# Fitting a minibinder to an archaeal B3/B4 domain

This site asked a binder to cover a patch of aromatic and aliphatic side chains while also satisfying the polar groups beside it and a rim of loops rich in lysine and arginine. Burying hydrocarbon is generally favorable, but a charge stripped of its water needs a new partner. The target was an archaeal B3/B4 tRNA-binding domain-containing protein, and the binder a helical miniprotein of 70 residues.

Target sequence: MQISLTENLKEKYPVSIFGNLIIRGVPNRKRNETLEKRKQSLEREIRENYADVDKDTMIQYYNTYFEIWKKTYPIEYQINTVKRGGKFPKVSVLVDCMFIAELKSRILTSGHDLDEINGDLSFDVSQGGEQYLKINGQKQELKKNDVILTDNEGILASILYGPARRTSISIKTKNALFFAWCPYSLDEEIIRSHLNEIFLNLNGVFESITSESQLIRP

Starting binder: MKMTKEELADELVKQYEEDGALAWIVRYLPGSDRDEYDFENLSEEQFEEIKEVLIEQYDEEELEEILEDD

A model of the two together, with the target as the first chain:
């Protein structure tokens, strides 16, 4: 499986970086007590110590992207929800590990079932009007210039609209692929640290995992 | 007194709503325009949309296990 950037992507987003993390040997399950404790600890840290979202440089980084389409970066909503007393969801170990890392770093991340991906992967720029499935099974139309990921069967995710149903992590997932989506310049060490946090959360749950990661840039 | 799959999914959406977790669910599981949702005042249609995703993702036994772990 090769991961590439199209010429359109390189032209439109010349300083972008896409981190990937492949993890094998992670037969998903519904919950893990150690992760639940990590969620609770992070919830307290967010309530007690996180700066207001309008002063958070990572939130501003992503809102520069989202505001082009007059949208708000979703991690902003999630941080504010926790500040008001909300909690992390109980989805599954694979997803929960990603959510923990995502709220720590504020780096937009997608998770995918590696075994559902068909062929090579390509980061591209939407021309506008391409479609993939929404939460209710109806099609979501993409916006011109949004960053998207495709395989041989179609779209896996976009920055604005998140992952497609077809390749999303499910309870049956055994091997996972995570992407960190960085449309503008960002310190590579921050991205590597974020991917490593996902790995460390999973390594605390599963005994024999293998992982590989790389950063891909124009 | 077994709950149906639909009733179990209904309870899970209510649990996510109570926990303030709907924003994660809508944004993550399927592609969606999350700016269309008012998570404090979900419409009946929006509630049903989220429920349909959970029904598709989990079988009855899996829904029972998620709810019983609370």
């Amino acid at each position: 499986m090769q991961i590439s950037l199209t010429e359109n992507l390189k032209e439109k987003y010349p300083v972008s970086i896409f981190g990937n993390l492949i993890i094998r040997g992670v037969p998903n399950r519904k919950r893990n007590e150690t992760l639940e404790k990590r969620k609770q600890s992070l919830e307290r840290e967010i309530r007690e110590n996180y700066a207001d979202v309008d002063k958070d440089t990572m939130i501003q980084y992503y809102n520069t992207y989202f505001e082009i389409w007059k949208k708000t970066y979703p991690i902003e909503y999630q941080i504010n929800t926790v500040k008001r007393g909300g909690k992390f969801p109980k989805v599954s170990v694979l997803v929960d590990c990603m959510f923990i890392a995502e709220l720590k770093s504020r780096i937009l991340t997608s998770g995918h079932d590696l075994d559902e991906i068909n062929g090579d992967l390509s980061f591209d720029v939407s021309q506008g009007g391409e479609q993939y499935l929404k939460i209710n099974g109806q099609k979501q139309e993409l916006k011109k210039n949004d960053v998207i990921l495709t395989d041989n069967e179609g779209i896996l995710a976009s920055i604005l609209y998140g992952p497609a149903r077809r390749t999303s992590i499910s309870i049956k997932t055994k091997n996972a692929l995570f992407f960190a989506w960085c449309p503008y310049s960002l310190d590579e060490e921050i991205i590597r640290s974020h991917l490593n946090e996902i790995f460390l959360n999973l390594n605390g749950v599963f005994e024999s995992i293998t992982s590989e990661s790389q950063l891909i840039r124009p | 007194m077994k709950m149906t799959k639909e009733e179990l999914a209904d309870e899970l959406v209510k649990q996510y709503e109570e926990d303030g977790a709907l924003a994660w669910i809508v944004r993550y599981l399927p592609g969606s325009d999350r700016d269309e949702y008012d998570f404090e005042n979900l419409s009946e249609e929006q509630f049903e949309e989220i429920k349909e995703v959970l029904i598709e993702q989990y079988d009855e036994e899996e829904l029972e296990e998620i709810l019983e772990d609370d």

Every structure and outcome here was a computed view of the interface, with nothing measured at the bench. Each step was made on the best design so far and compared with it, and only predicted improvements were carried forward.

## Helix 2, the central loop and the flanking acids

In step 1, the D33K and E36I variant, modelled with the target, was seemingly a far weaker binder. Both acids sat in the binder's central loop, after helix 2, where D33 paired with target K71 and E36 with target K134. Reversing one charge and erasing the other presumably spoiled the match to these lysines, although the variant could not be placed reliably enough to show its contacts.

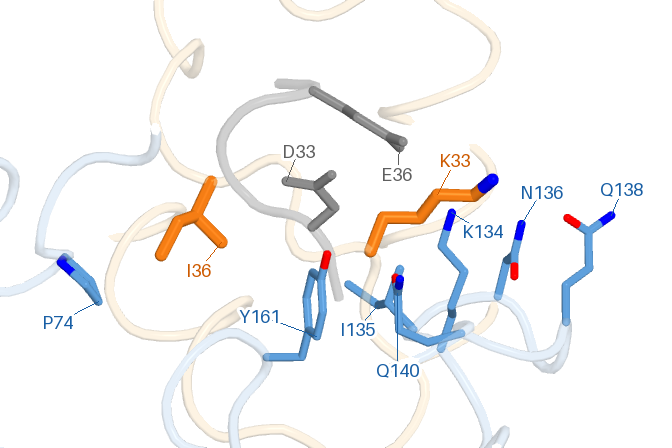
D33K and E36I laid onto the earlier pose near target K134 and Y161, with old side chains gray, new ones orange and target residues blue. The close-ups each come from a single predicted structure, whose polar contacts are dashed; the text goes by what most predictions agree on, which may be fewer bonds.

With W24F and S32G, in step 2, the binder was predicted to bind about as before. On helix 2, phenylalanine reached the same target pocket as tryptophan, lined by Q78, V82, F88, P89, F99 and L103, so the smaller ring apparently sufficed. In the loop, G32 lost the backbone hydrogen bond to target Y161, while binder A23 and F39 picked up target Q78 and Y77, respectively.

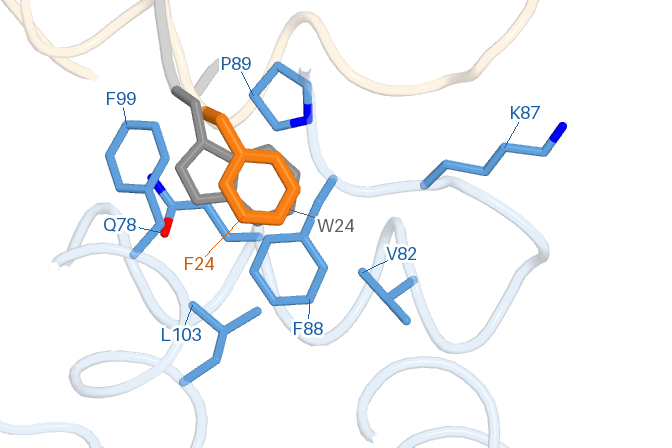
W24F among target V82, F88, P89, F99 and L103.

Step 3, R27I with E65D, was expected to leave the binder much less able to bind. R27 on helix 2 had lain against target P74 and formed a salt bridge with target E102, while E65 on helix 4 had paired with target K30. No dependable complex emerged. Isoleucine cannot compensate a carboxylate, which offered a plausible cause, but the shorter acid at 65 may also have contributed.

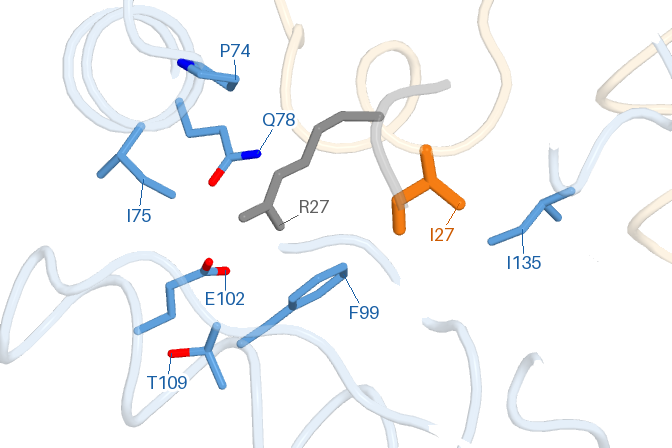
R27I near target P74, Q78 and E102.

In step 4, D33S and E49D likely made a far looser binder than the best design so far. Serine removed the charge facing target K71, and aspartate shortened the helix 3 side chain that had hydrogen-bonded to target N136. The binder's position was again uncertain. The parallel with step 1 suggested that D33 mattered, though it was never changed alone.

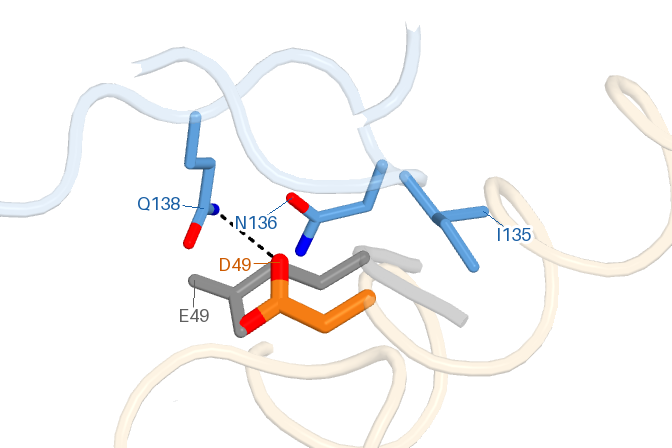
E49D beside target I135, N136 and Q138.

For W24F with R34H, in step 5, predicted affinity rose sharply, and both substitutions were kept. F24 preserved the pocket contacts. In the loop, H34 rested against target P74 and Y77 as arginine had, and added a hydrogen bond to target T72, while binder A23 engaged target Q78. Since W24F had made little difference alongside S32G, the compact histidine seemed the likelier source of the gain, but it was not tested separately.

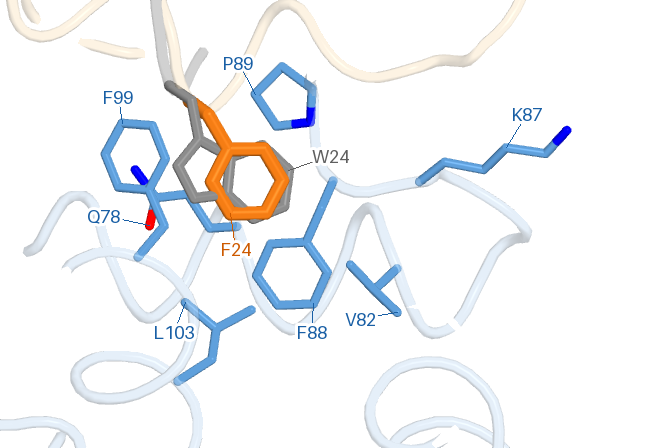
W24F surrounded by target Q78, V82, F88 and F99.

## The rim and the surface around target Y77

The E65I variant of step 6 appeared in the model to be a weaker binder. By then E65 only grazed target R31, and isoleucine settled against target K30 instead. Elsewhere, a backbone hydrogen bond from binder A23 to target Q78 gave way to one from binder G20 to target T81. An acid probably suited this basic stretch even without a close salt bridge.

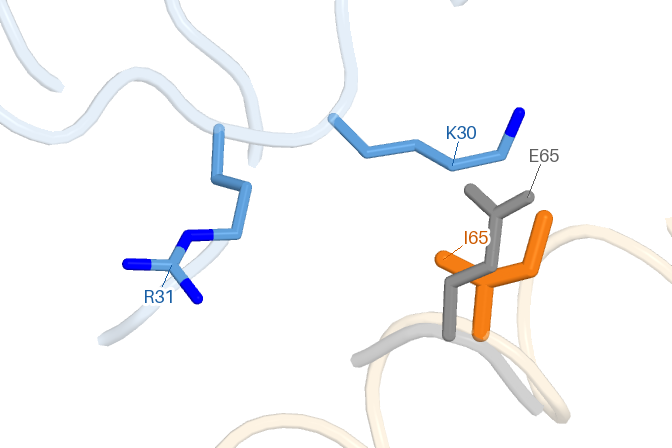
E65I next to target K30 and R31.

Carrying H34P and E49K, in step 7, the binder was predicted to bind less readily. Proline kept contact with target Y77 but lost target P74 and the hydrogen bond to target T72. K49, like the glutamate before it, only brushed target N136. The thinner loop contacts could explain the decline, as could added positive charge facing a basic target rim.

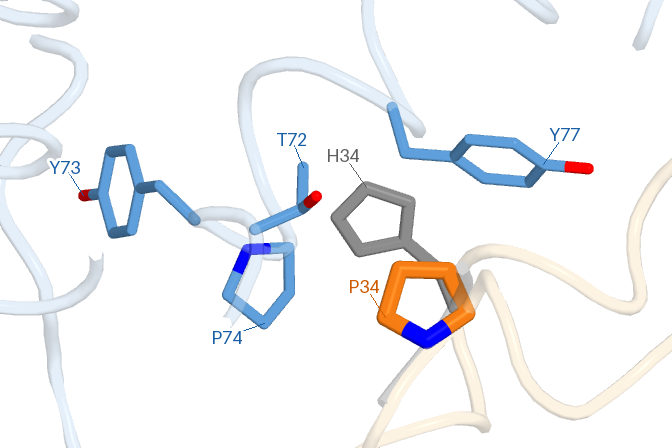
H34P alongside target T72, P74 and Y77.

In step 8, F39L was expected to leave the binder less able to hold the target. This loop phenylalanine had leaned on target Y77, whereas leucine found no lasting partner, and binder R27 also lost a hydrogen bond to the backbone of target T109. The ring's reach and flat face seemed to suit the tyrosine better than a branched aliphatic group did.

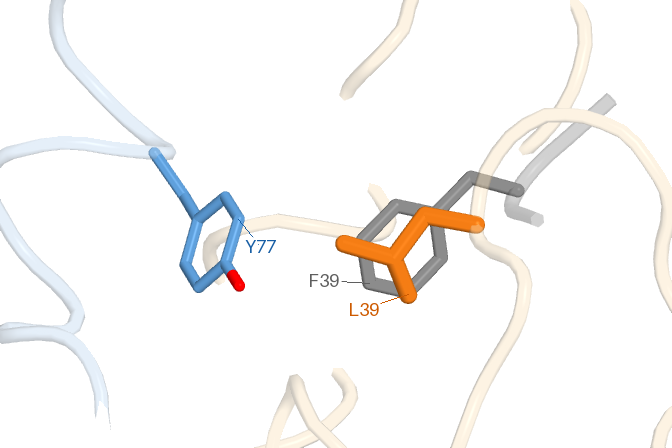
F39L and target Y77.

S32V, in step 9, likely made a looser binder. Serine had only skimmed target K134, Q140, L160 and Y161, and valine skimmed Y161 alone, while binder E40 gained a salt bridge to target R84. These contacts explained little. Given that glycine had been tolerated in step 2, the loop may have needed a backbone shape that a beta-branched residue adopts poorly.

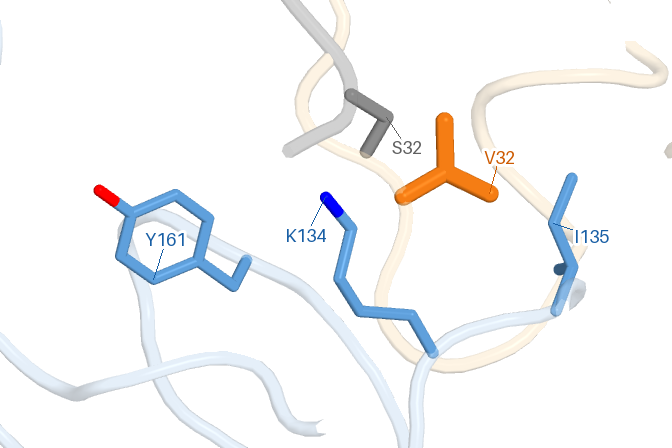
S32V near target K134, I135 and Y161.

## The target loops around V91 and N136

With G20S and Y58V, in step 10, predicted affinity fell steeply. Y58, in the loop after helix 3, had hydrogen-bonded to the backbone of target V91 and lain against target I171, and valine has neither its hydroxyl nor its length. G20, just before helix 2, had sat close to target T81, G86 and K87, where a side chain might be awkward. The variant had no convincing placement, so either could have been responsible.

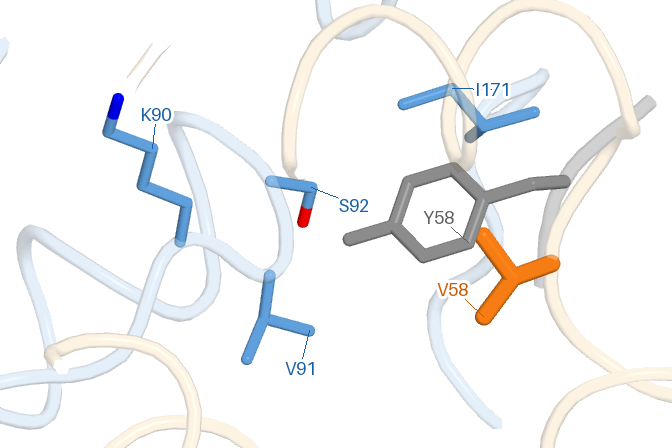
Y58V laid onto the earlier pose, near target K90, V91 and I171.

Modelled in the complex, the E56N and E61K variant of step 11 was seemingly no different as a binder. On helix 3, position 56 traded a salt bridge with target R165 for a hydrogen bond to the backbone of target I135, perhaps an even exchange. On helix 4, position 61 gave up only a glancing contact with target R29.

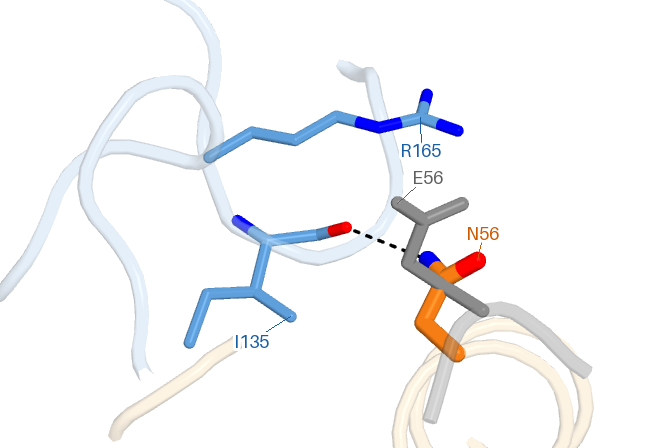
E56N with target I135 and R165.

With P30V, in step 12, the binder was predicted to bind more readily, and the substitution was retained. At the end of helix 2, proline had rested on target N136, whereas valine made only light contact with target K134, N136 and Y161. Elsewhere, binder G20 and R27 gained hydrogen bonds to target T81 and Q78, binder S32 met target F66, and binder A23 lost its bond to target Q78. Releasing the proline's backbone constraint may have let the neighboring segments seat better.

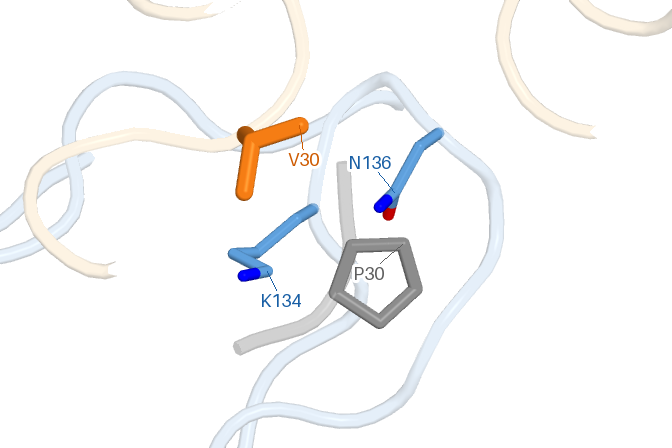
P30V near target K134 and N136, with the old binder laid onto the new pose.

Step 13, E49S with Q57V, was expected to leave the binder less able to bind. Both lay on helix 3. E49 had been hydrogen-bonding to target N136 and Q138, and serine held neither. V57 made firmer contact with target I135 than glutamine had, but binder Y58 lost target I171 and binder E62 lost its salt bridge to target R29. The new nonpolar contact apparently did not cover these losses.

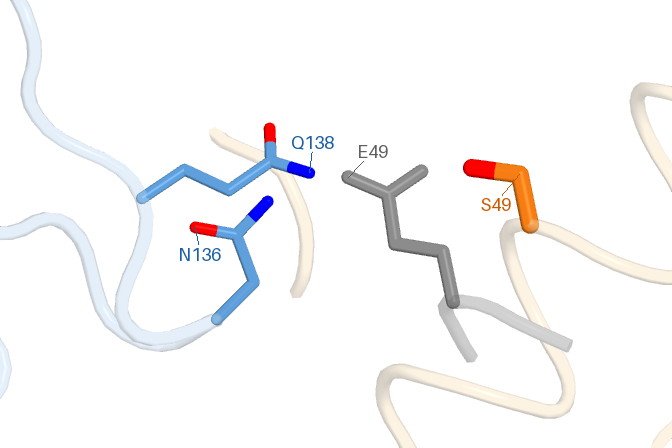
E49S beside target N136 and Q138.

## The pocket and its neighbors

In step 14, F24I and E65K likely made a much looser binder. I24 stayed in the pocket but no longer reached target V82. K65 lay against target K30, bringing positive charge to the basic stretch that glutamate had skirted. The contacts gained by binder G20, R27 and S32 in step 12 also disappeared. An underfilled pocket and charge repulsion were both reasonable explanations, and could not be separated.

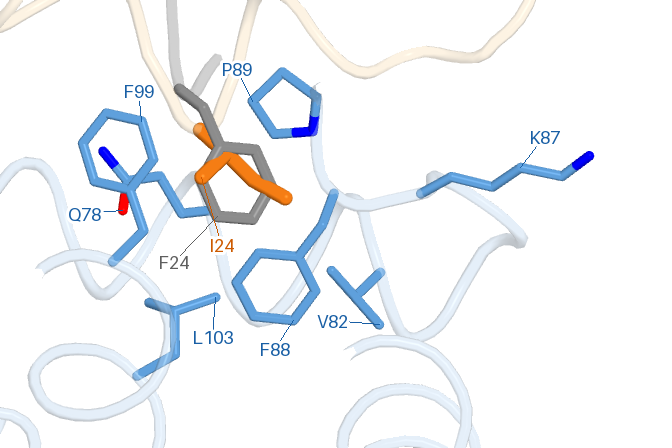
F24I among target V82, F88, F99 and L103.

For H34L with V53R, in step 15, predicted affinity went up, and both were carried forward. Leucine covered target P74 and Y77 as histidine had, and histidine's bond to target T72 had already gone, so a nonpolar side chain plausibly suited those rings. On helix 3, R53 exchanged valine's contact with target N136 for a position near target R165, a meeting of like charges that hardly explained a gain. The benefit may have been indirect, since binder Y28 now hydrogen-bonded to target Q78 and E102, although binder Y16 and G20 lost hydrogen bonds.

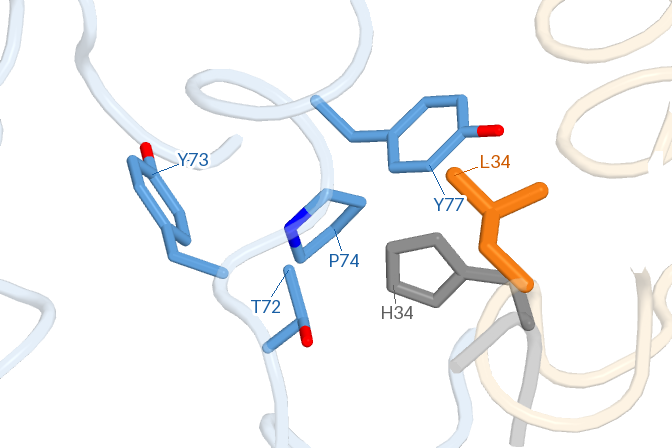
H34L alongside target T72, P74 and Y77.

## Along helices 3 and 4

The E52N variant of step 16 seemed, as modelled, to bind about equally well. Neither glutamate nor asparagine at this helix 3 position made a persistent contact with the target, so the charge probably mattered little to the interface.

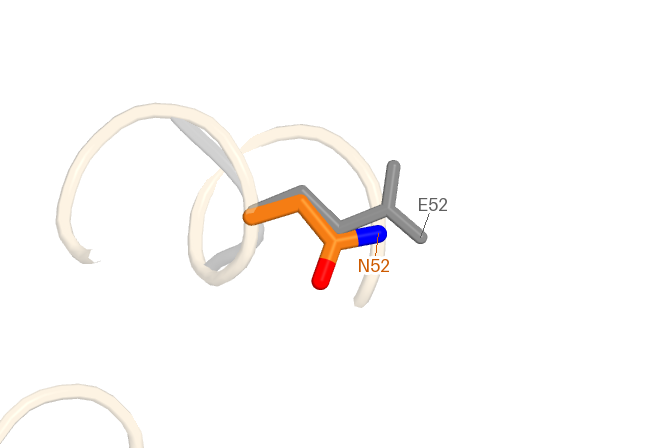
E52N, with no target residue close enough to be drawn.

Bearing E62S and I66S, in step 17, the binder was predicted to bind less readily. On helix 4, E62 had paired with target R29 and I66 had lain along target R31. Both serines turned to target K30, S62 faintly and S66 through a hydrogen bond. Binder Y28 also lost its bonds to target Q78 and E102, as it and binder R27 found target backbone partners. Short, neutral side chains seemed a poor match for the arginines.

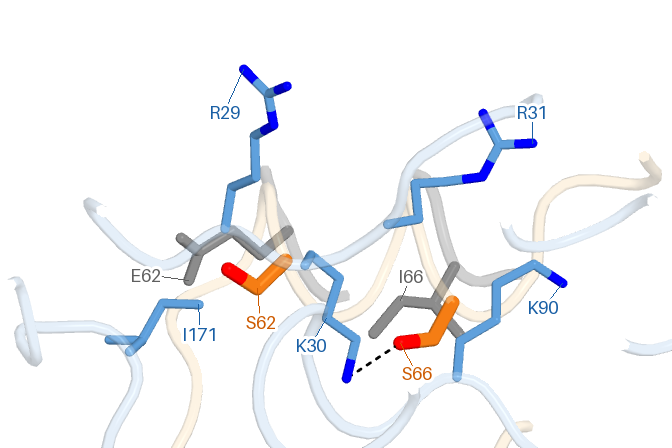
E62S and I66S near target R29, K30 and R31.

Step 18, I25S with R53I, was expected to leave the binder far less able to bind. On helix 2, I25 had pressed against target P89, which serine scarcely reached. I53 removed the like-charge pairing with target R165 and met target N136, yet binder Y28 again lost target Q78 and E102. Losing hydrophobic support beside the pocket may have outweighed any electrostatic relief, though neither substitution was tried alone.

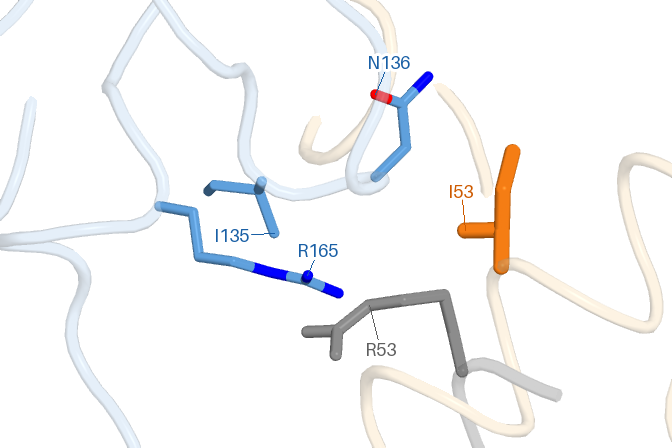
R53I with target I135, N136 and R165.

## What the site asked of a binder

The best design overall came from step 15. It carried W24F, P30V, R34L (by way of histidine) and V53R, and was predicted to bind far better than the start, with a confidently modelled interface.

Final binder: MKMTKEELADELVKQYEEDGALAFIVRYLVGSDLDEYDFENLSEEQFEEIKERLIEQYDEEELEEILEDD

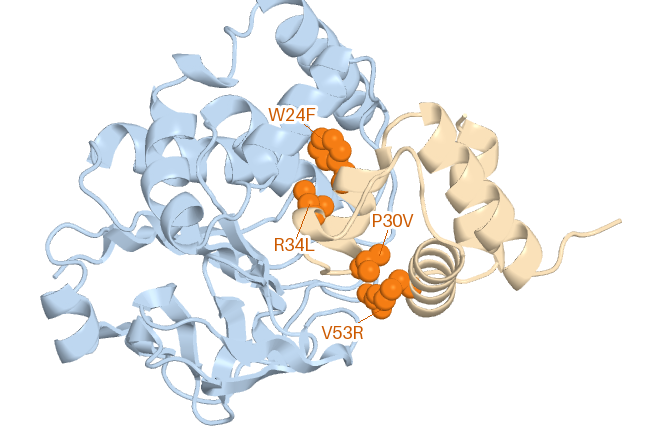
The final complex, with the target pale blue, the binder pale orange and the side chains that differ from the start as orange spheres.

The predictions favored an interface centered on binder helix 2, with an aromatic ring at 24 in the pocket around target F88 and F99, and with binder Y16, A21 and I25 covering target P89. Beside that patch, binder R27 and Y28 supplied polar partners for target Q78 and E102. Valine was preferred to proline at binder position 30. In the central loop, the favored residues were serine or glycine at 32, leucine or histidine at 34 against target P74 and Y77, and phenylalanine at 39.

Around the rim, the predictions favored binder acids at 33 and 35 for target K71, and at 62, 65 and 69 for target R29 and R31, with binder I66 alongside. They also favored the reach of binder E49 to target N136 and of binder Y58 to the backbone of target V91. Many of these preferences rested on paired substitutions or on contacts alone, and binder R53 remained an unexplained exception to the charge pattern. Otherwise, the predictions argued against neutralizing or reversing the acids at 33, 62 and 65, stiffening the central loop, and shrinking the side chains at 25, 27, 39 and 58.